Nanobody mutations at an interface with durum wheat heat shock protein 70

Target sequence: MVQEAEEFAEDRKVRDKVDARNKLEACIYSAQPTANGELGDKMDDGDREKVREAAREAIDWLEANPEADKDDYVEKLKQLEDVCSPAFATAYGNSGGGHDDDAEEDNDQDEL

Starting nanobody, numbered sequentially along the chain: EVQLVESGGGLVQAGGSLRLSCVASGITLSEFNVAWYRQPPGNERDWVATIIFSTPVYADSVKGRFTVSRDNAKNTLYLQMNSLEPEDTATYYCWDAPNDIWGQGTLVTVSS

Backbone model:
């Protein structure tokens, strides 16, 4: 009874760690193509570079920390999210609101 | 074959609701940066809603009326659209940003 409960708890720990690592890897390997593609073209240059750097730092961290625990992967994912989410959210807003060469005659009403 | 297939579009009266689905096949839908766009008749494609990591983000024009969600087990992205207005009439597309894959679109028509 107790020994079986301990085995299930240990198995759950291993699955949770692998799941957290897989989640982090999926997010890292999605962030760079997203920043380098069409959405990245709508990003402020500073934001785009922050996303690229955060993804690179996370890759380097993974290589340097092969013995990381679940909580370490979750924390690293949070750090990546904190950098990437506002940058991508702004980029999506810009894709709906850009107007640098829209109907110039309309926009000249206030130039006086 | 890798594709995204939208469904759930149709004709609805103003004030009504629709739920759109986007099912991925041949690829796993990305864990983040999966978006809904719409193209009103005769207009450019506009961003509607995105899931960034685990956070939904919305265009101002749909905030409070639309809800984006994902079911990873079904490899499906959803858009719940409530309080529909004639201005919501458009072809709705899903986009997997990291892989740069668009669906074929589903038409939503909101009659006054």
């Amino acid at each position: 009874m107790v020994q079986e409960a301990e085995e299930f708890a240990e198995d759950r720990k291993v699955r949770d760690k692998v799941d957290a690592r897989n989640k982090l890897e999926a997010c890292i390997y999605s962030a760079q193509p997203t920043a380098n593609g069409e959405l990245g073209d709508k990003m402020d240059d500073g934001d785009r570079e922050k996303v690229r750097e955060a993804a690179r730092e996370a890759i380097d961290w993974l290589e340097a920390n092969p013995e990381a625990d679940k909580d370490d992967y979750v924390e690293k994912l949070k750090q990546l999210e904190d950098v990437c989410s506002p940058a991508f959210a702004t980029a999506y807003g810009n894709s709906g609101g850009g107007h640098d060469d829209d109907a110039e005659e309309d926009n000249d009403q206030d130039e006086l | 074959e890798v594709q995204l297939v939208e469904s759930g579009g149709g004709l609805v009266q103003a004030g009504g609701s629709l739920r759109l689905s986007c099912v991925a096949s041949g690829i796993t839908l990305s864990e983040f940066n999966v978006a809904w766009y719409r193209q009103p008749p005769g207009n450019e494609r506009d961003w509607v809603a995105t899931i960034i990591f685990s956070t939904p983000v919305y265009a101002d024009s749909v905030k409070g009326r639309f809800t984006v969600s994902r079911d990873n087990a079904k490899n499906t992205l959803y858009l719940q659209m409530n309080s529909l207005e004639p201005e919501d009439t458009a072809t709705y597309y899903c986009w997997d940003a990291p892989n740069d894959i668009w669906g074929q679109g589903t038409l939503v028509t909101v009659s006054s």

Nothing here was tested at the bench: all structures and effects on binding are a model's predictions.

Mutant 1. Thr50→Val/Ser54→Arg/Val57→Ile alters the binder's CDR2, where Thr50 rests against target Tyr92, Ser54 grazes Glu81 and Val57 meets Ala89. The combination is computed to be about neutral, so the starting design remains the incumbent. Val50 and Ile57 keep the same partners, and Arg54 forms a salt bridge with Glu81. However, binder Tyr37 loses target Tyr92 and binder Phe53 loses target Leu77, which may offset the new charge pair.

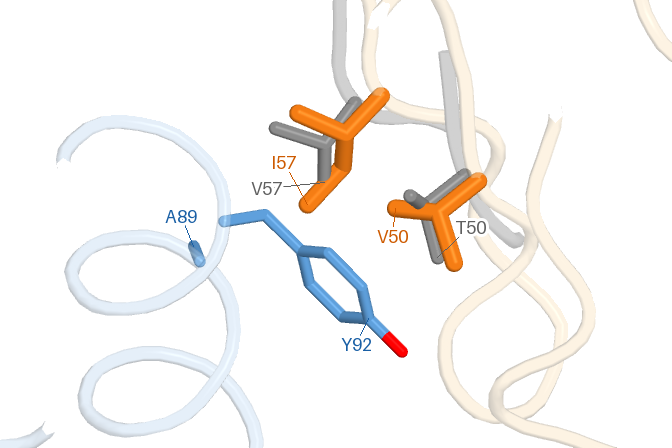
Thr50→Val and Val57→Ile beside target Ala89 and Tyr92, with old side chains gray, new ones orange and target residues blue. Each close-up shows one of several predicted models, with close polar atoms joined by dashes; the text counts only contacts that most of the models share.

Mutant 2. Ser30→Ile/Glu31→Arg/Ile52→Arg spans CDR1 and CDR2. Binder Ser30 skims the target's own Ser30, Glu31 forms a salt bridge with target Lys23, and Ile52 lies against Ser85, Phe88, Ala89 and Tyr92. This mutant is expected to reduce affinity sharply, and the model cannot place it reliably. Plausibly, Arg31 turns an attraction to Lys23 into repulsion, while Arg52 brings charge to a largely nonpolar patch.

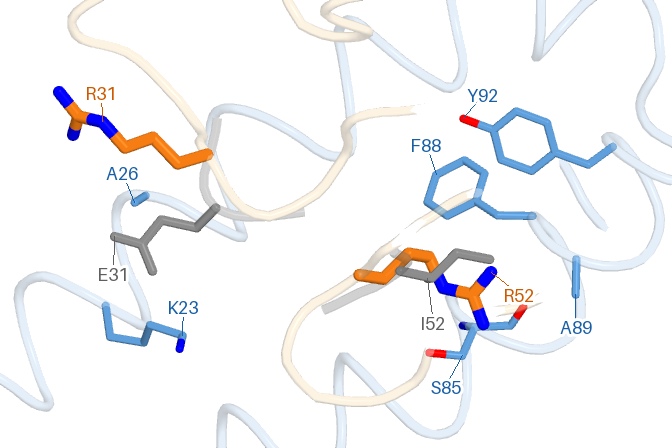
Ile52→Arg and Glu31→Arg laid onto the incumbent's pose, near target Lys23, Ser85, Phe88 and Tyr92.

Mutant 3. Asn33→Leu/Thr50→Val replaces two polar binder residues that touch target Tyr92, Asn33 also by a hydrogen bond. The pair is computed to be favorable, and both mutations enter the new incumbent. Leu33 contacts Thr34, Phe88 and Tyr92, with a backbone hydrogen bond to the last, and Val50 stays against Tyr92. Binder Tyr37 gains target Ser95, while binder Ile52 loses Tyr92. Nonpolar side chains probably suit these target aromatics, though neither mutation is tested alone.

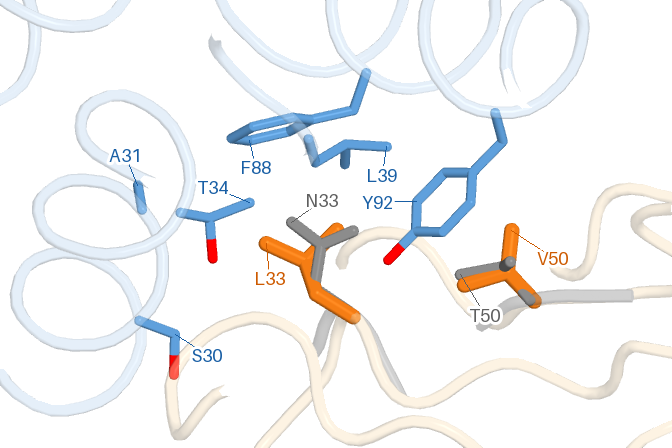
Asn33→Leu and Thr50→Val with target Thr34, Phe88 and Tyr92.

Mutant 4. In Phe32→Tyr/Val34→Arg/Val50→Ile, binder Phe32 starts against target Cys27 and Ser30, while Val34 brushes Tyr92 and Val50 sits against it. The result is computed to be strongly unfavorable, and no dependable complex emerges. Position 34 usually points into a nanobody's core, so arginine there may disturb the fold, but the added hydroxyl at 32 or bulk at 50 could also contribute.

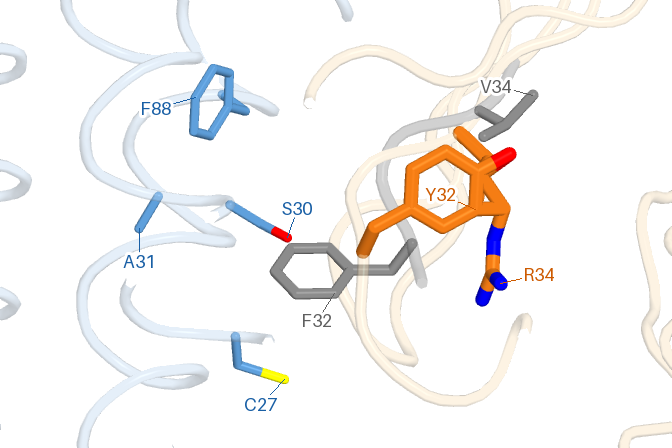
Phe32→Tyr and Val34→Arg near target Cys27, Ser30, Ala31 and Phe88.

Mutant 5. Phe32→Ile/Phe53→Arg/Ser54→His exchanges two binder aromatics and a serine. Phe32 touches target Cys27 and Ser30, Phe53 nestles among Cys27, Leu77, Leu80, Glu81 and Cys84, and Ser54 just reaches Glu81. Affinity is expected to fall steeply, with the binding mode left uncertain. Despite nearby Glu81, the surroundings of position 53 are mostly hydrophobic and probably a poor home for arginine.

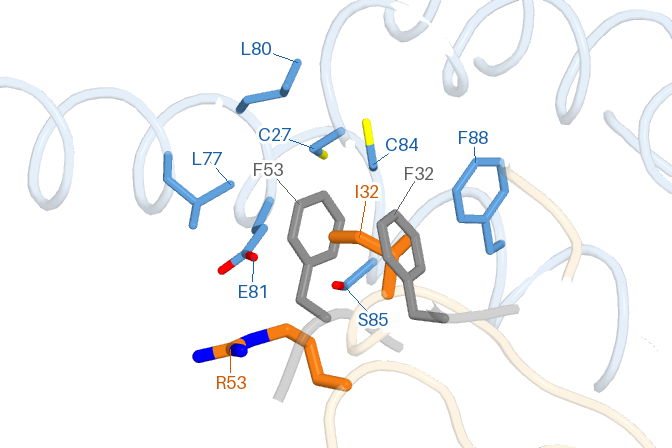
Phe53→Arg and Phe32→Ile among target Cys27, Leu77, Leu80, Glu81 and Cys84.

Mutant 6. Leu33→Ile/Val50→Thr/Phe53→Arg changes binder Leu33, which contacts target Thr34, Phe88 and Tyr92, along with Val50 beside Tyr92 and Phe53 in the hollow around Cys27 and Leu80. It is computed to be highly unfavorable, and the model settles on no trustworthy arrangement. Arg53 is shared with mutant 5, which strengthens the suspicion against it, although the mutations at 33 and 50 may also disturb the packing around Tyr92.

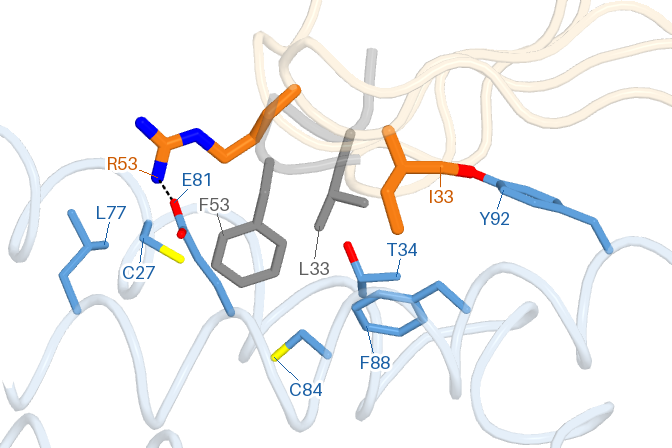
Phe53→Arg and Leu33→Ile with target Cys27, Thr34, Cys84, Phe88 and Tyr92.

Mutant 7. Glu31→Leu/Phe32→Leu/Ser54→Arg acts on binder Glu31, which touches target Ala26 and forms a salt bridge with Lys23, on Phe32 against Cys27 and Ser30, and on Ser54 at the fringe of Glu81. The set is expected to enhance affinity, and all three mutations are carried forward. Leu31 has no stable partner, Leu32 covers Ala26, Cys27 and Ser30, and Arg54 lies along Glu81 in a salt bridge. Binder Ile52 and Val57 regain target Tyr92 and Ala89, although Phe53 loses Leu77 and Leu80. Removing an acid may help against so acidic a target. The Arg54 bridge also appears in the neutral mutant 1, so it cannot simply take the credit.

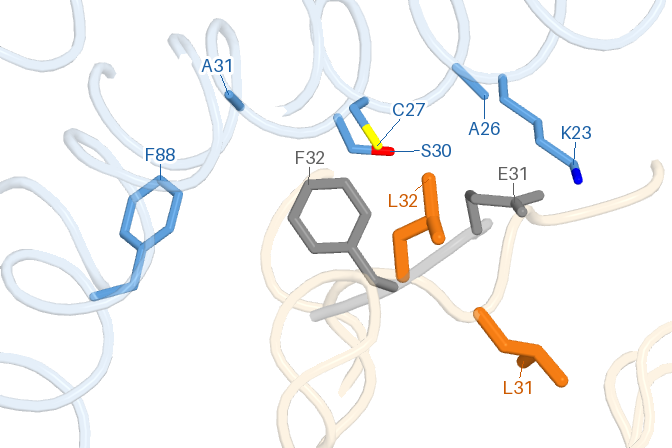
Phe32→Leu and Glu31→Leu beside target Lys23, Ala26, Cys27 and Ser30.

Mutant 8. Ile52→Tyr/Trp95→Val enlarges one binder side chain and shrinks another. Ile52 contacts target Ser85, Phe88, Ala89 and Tyr92, and Trp95 in CDR3 contacts Glu38, Leu39 and Tyr92. A large reduction in affinity is expected. The binder shifts, Tyr52 retains only Ser85 and Phe88, and Val95 makes no lasting contact. Tyrosine may be too bulky for its site and valine too short, and both positions lose Tyr92.

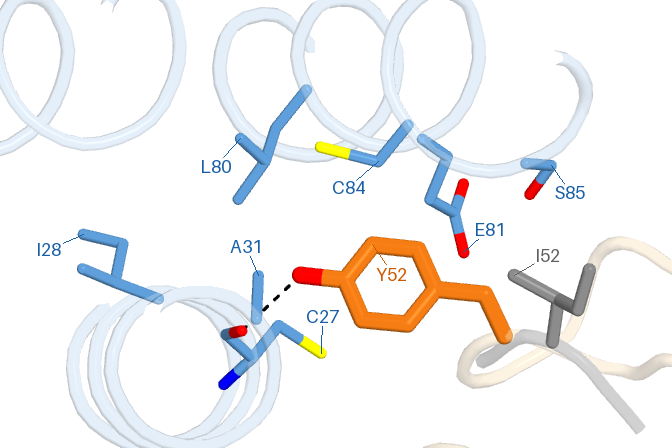
Ile52→Tyr with target Cys27, Leu80, Glu81, Cys84 and Ser85.

Mutant 9. Leu32→His/Ile52→Pro/Pro98→Ile touches all three binder CDRs. Leu32 meets target Ala26, Cys27 and Ser30, Ile52 spans the patch from Ser85 to Tyr92, and Pro98 leans on Ser30 and Pro33. The model computes this to be very unfavorable and finds no convincing placement. Adding one proline and removing another could reshape two loops, while histidine makes position 32 more polar.

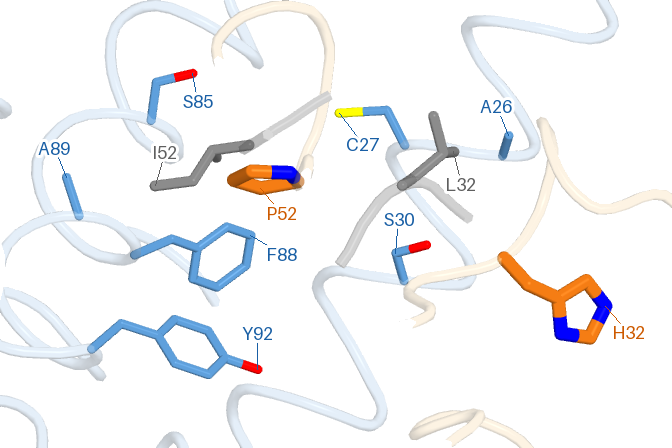
Ile52→Pro and Leu32→His near target Ala26, Cys27, Ser30, Ser85 and Phe88.

Mutant 10. Val50→Thr/Thr55→Lys alters binder Val50, against target Tyr92, and Thr55, in slight contact with Ser85. Together they are expected to reduce affinity greatly. Thr50 adds a hydrogen bond to Tyr92, while Lys55 still only skims Ser85. The pose moves, and binder Leu32 trades target Ala26 and Cys27 for Thr34 and Phe88. These contacts do not explain the size of the loss, but a new hydrogen bond evidently guarantees nothing.

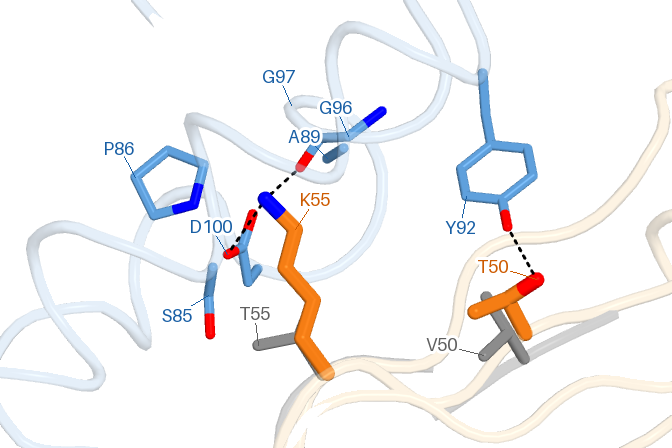
Thr55→Lys and Val50→Thr near target Ser85, Ala89 and Tyr92, with the old binder laid onto the new pose.

Mutant 11. Leu32→Phe/Pro56→Lys/Val57→Ile involves binder Leu32, against target Ala26, Cys27 and Ser30, Pro56, which has no regular partner, and Val57, against Ala89. The trio is computed to be favorable and joins the incumbent. In a shifted pose, Phe32 reaches Cys27, Ser30, Ala31, Thr34, Cys84 and Phe88, bridging two target helices. Lys56 forms a backbone-to-backbone hydrogen bond with Glu104 in the target's tail, which proline, lacking an amide hydrogen, could not donate. Ile57 contacts Ala89, Tyr92 and Ala103, and binder Tyr37 hydrogen-bonds to Tyr92, although binder Leu33 loses Ser30 and Thr34. The benefit probably depends on the combination, since Phe32 reaches less far in earlier designs.

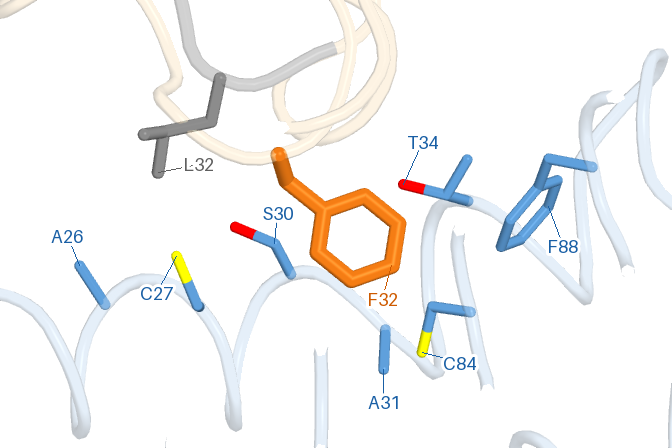
Leu32→Phe among target Cys27, Ser30, Ala31, Thr34, Cys84 and Phe88.

Mutant 12. Phe32→Ser/Leu33→Thr/Arg54→Lys replaces the binder's helix-bridging Phe32, Leu33 against target Phe88, and Arg54, which pairs with Glu81, touches Leu112 and lies near the like-charged Lys78. Affinity is expected to drop substantially. The binder adopts a different pose, in which Ser32 touches Cys27 and hydrogen-bonds to target Ser30, Thr33 grazes Thr34, and Lys54 meets Glu81 without a salt bridge. Small polar residues probably cannot replace the hydrophobic cover over Phe88.

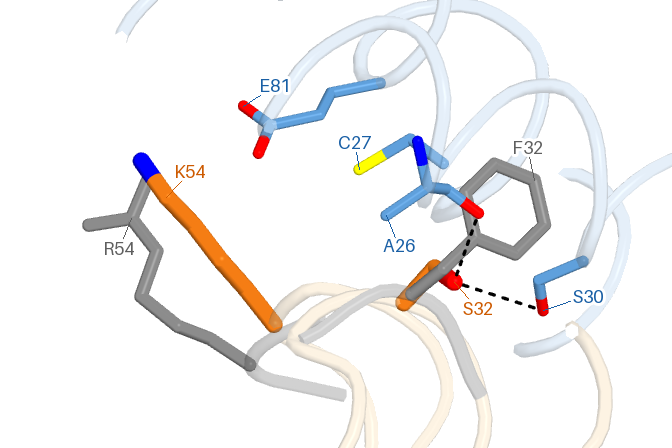
Arg54→Lys and Phe32→Ser near target Cys27, Ser30 and Glu81, with the old binder laid onto the new pose.

Mutant 13. Phe32→Leu/Phe53→Thr/Pro98→Thr changes binder Phe32, lodged between the target helices, Phe53, against Cys27, Leu80, Glu81 and Leu112, and Pro98, against Ser30. The mutant is computed to be markedly unfavorable. Leu32 loses Cys27 and Cys84, and Thr53 keeps only Glu81 of its position's former partners. New hydrogen bonds from Thr53 to target Ser85 and from Thr98 to target Thr34 apparently fail to repay the lost aromatic packing.

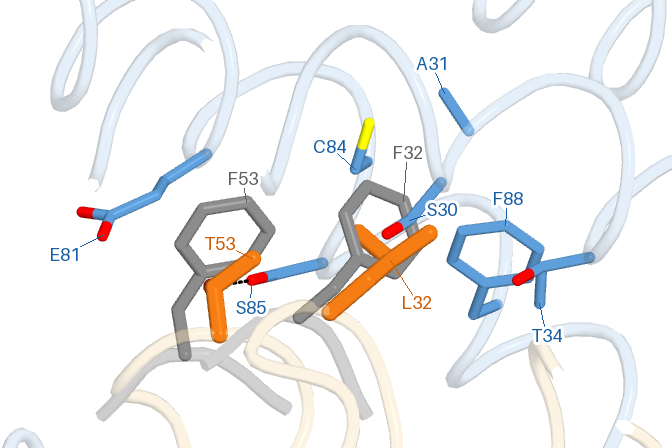
Phe32→Leu and Phe53→Thr with target Ser30, Thr34, Glu81, Ser85 and Phe88.

Mutant 14. Leu33→Ile/Ile52→Thr modifies two binder residues against target Phe88. Ile52 also contacts Ser85 and Ala89, with a backbone hydrogen bond to Ser85. The pair is expected to reduce affinity severely, and its docking is too uncertain to interpret. Threonine offers less nonpolar surface at 52, and isoleucine's branch near the backbone may fit poorly at 33, as it may in mutant 6.

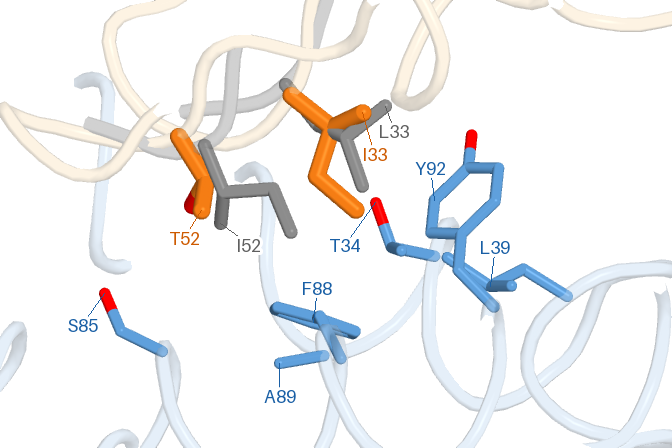
Leu33→Ile and Ile52→Thr beside target Thr34, Ser85, Phe88, Ala89 and Tyr92.

Mutant 15. Leu31→Val/Phe53→Leu/Arg54→Leu starts from binder Leu31 against target Lys23 and Cys27, Phe53 in its hollow by Leu80, and Arg54 paired with Glu81. The outcome is computed to be strongly unfavorable. Val31 only brushes Cys27, Leu53 keeps Cys27 and Glu81 but loses Leu80 and Leu112, and Leu54 touches Glu81 with no charge to offer. Hydrophobicity alone seems insufficient when reach and charge pairing are lost.

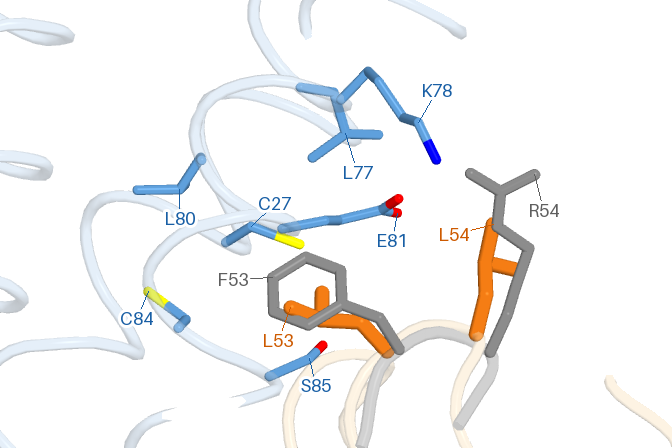
Phe53→Leu and Arg54→Leu near target Cys27, Lys78, Leu80 and Glu81.

Mutant 16. Val50→Ala/Phe53→Trp/Arg54→Asn alters the binder's contacts with target Tyr92, the hollow by Cys27 and Leu80, and Glu81, respectively. A major loss of affinity is expected. The pose slides, leaving Ala50 without a consistent partner, Trp53 against Glu81 and Ser85, and Asn54 scarcely reaching Glu81. Binder Lys56 also loses its bond to target Glu104. Alanine is probably too short, and tryptophan may be too wide for the hollow.

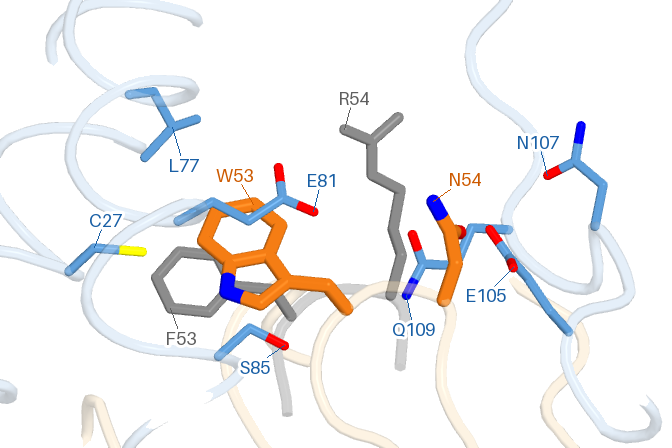
Phe53→Trp and Arg54→Asn with target Cys27, Leu77, Glu81 and Ser85.

Mutant 17. Phe32→His/Phe53→Tyr/Arg54→Asn replaces both binder phenylalanines flanking target Cys27, together with the arginine paired with Glu81. This is computed to be unfavorable, though less so than mutant 16. As the binder shifts, His32 retains only target Ser30, Tyr53 contacts Cys27, Glu81, Cys84 and Ser85, and Asn54 makes only glancing contact with Glu81 and the acidic tail. Tyrosine may preserve part of phenylalanine's role, while histidine no longer bridges the helices.

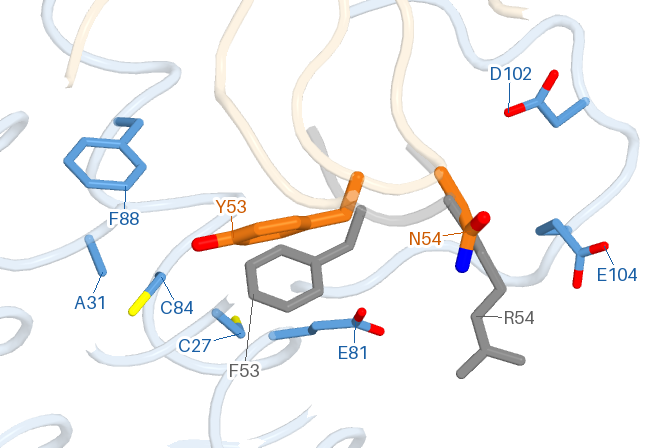
Phe32→His and Phe53→Tyr among target Cys27, Ala31, Glu81, Cys84 and Phe88.

The best design overall is mutant 11, which is expected to have much higher affinity than the starting nanobody and has a confidently modelled interface. It carries Glu31→Leu/Asn33→Leu/Thr50→Val/Ser54→Arg/Pro56→Lys/Val57→Ile, with position 32 back at its original phenylalanine.

Final sequence: EVQLVESGGGLVQAGGSLRLSCVASGITLSLFLVAWYRQPPGNERDWVAVIIFRTKIYADSVKGRFTVSRDNAKNTLYLQMNSLEPEDTATYYCWDAPNDIWGQGTLVTVSS

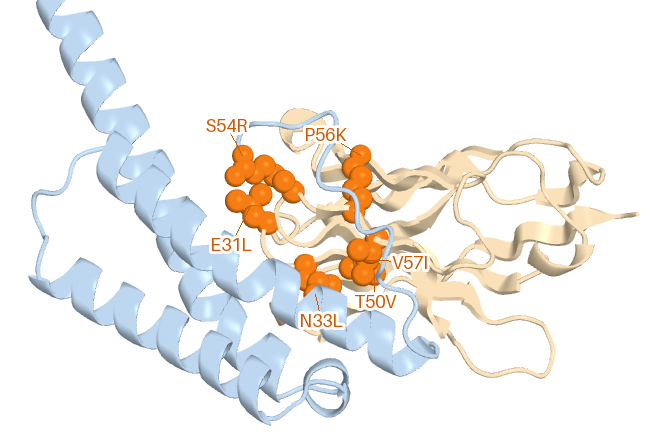
The final complex, with the target pale blue, the binder pale orange and side chains that differ from the start as orange spheres.

For this target, the predictions favor a binder that covers the largely nonpolar helical surface around Cys27, Leu80, Cys84, Phe88, Ala89 and Tyr92. Binder Phe32 and Phe53 appear central, the first bridging two helices and the second reaching Cys27 and Leu80. Leucine at 32 serves in an earlier pose. Medium-sized aliphatic side chains suit the neighboring binder positions: Leu31 by target Lys23 and Cys27, Leu33 and Ile52 by Phe88, and Val50 and Ile57 by Tyr92. The framework's Tyr37 and Trp47 complete the surroundings of Tyr92.

At the acidic rim, the predictions favor positive charge, with binder Arg54 paired with target Glu81 and framework Lys63 with Asp101 and Asp102. Binder Lys56 and Arg70 add hydrogen bonds involving backbone atoms to target Glu104 and Gln109. Contacts with this probably flexible tail deserve less trust than those with the helices.

The predictions disfavor arginine at binder positions 34, 52 and 53, small polar replacements for the central hydrophobic residues, proline or tyrosine at 52, and trading packing for extra hydrogen bonds. Every mutant combines several mutations, so these single-position preferences remain inferences.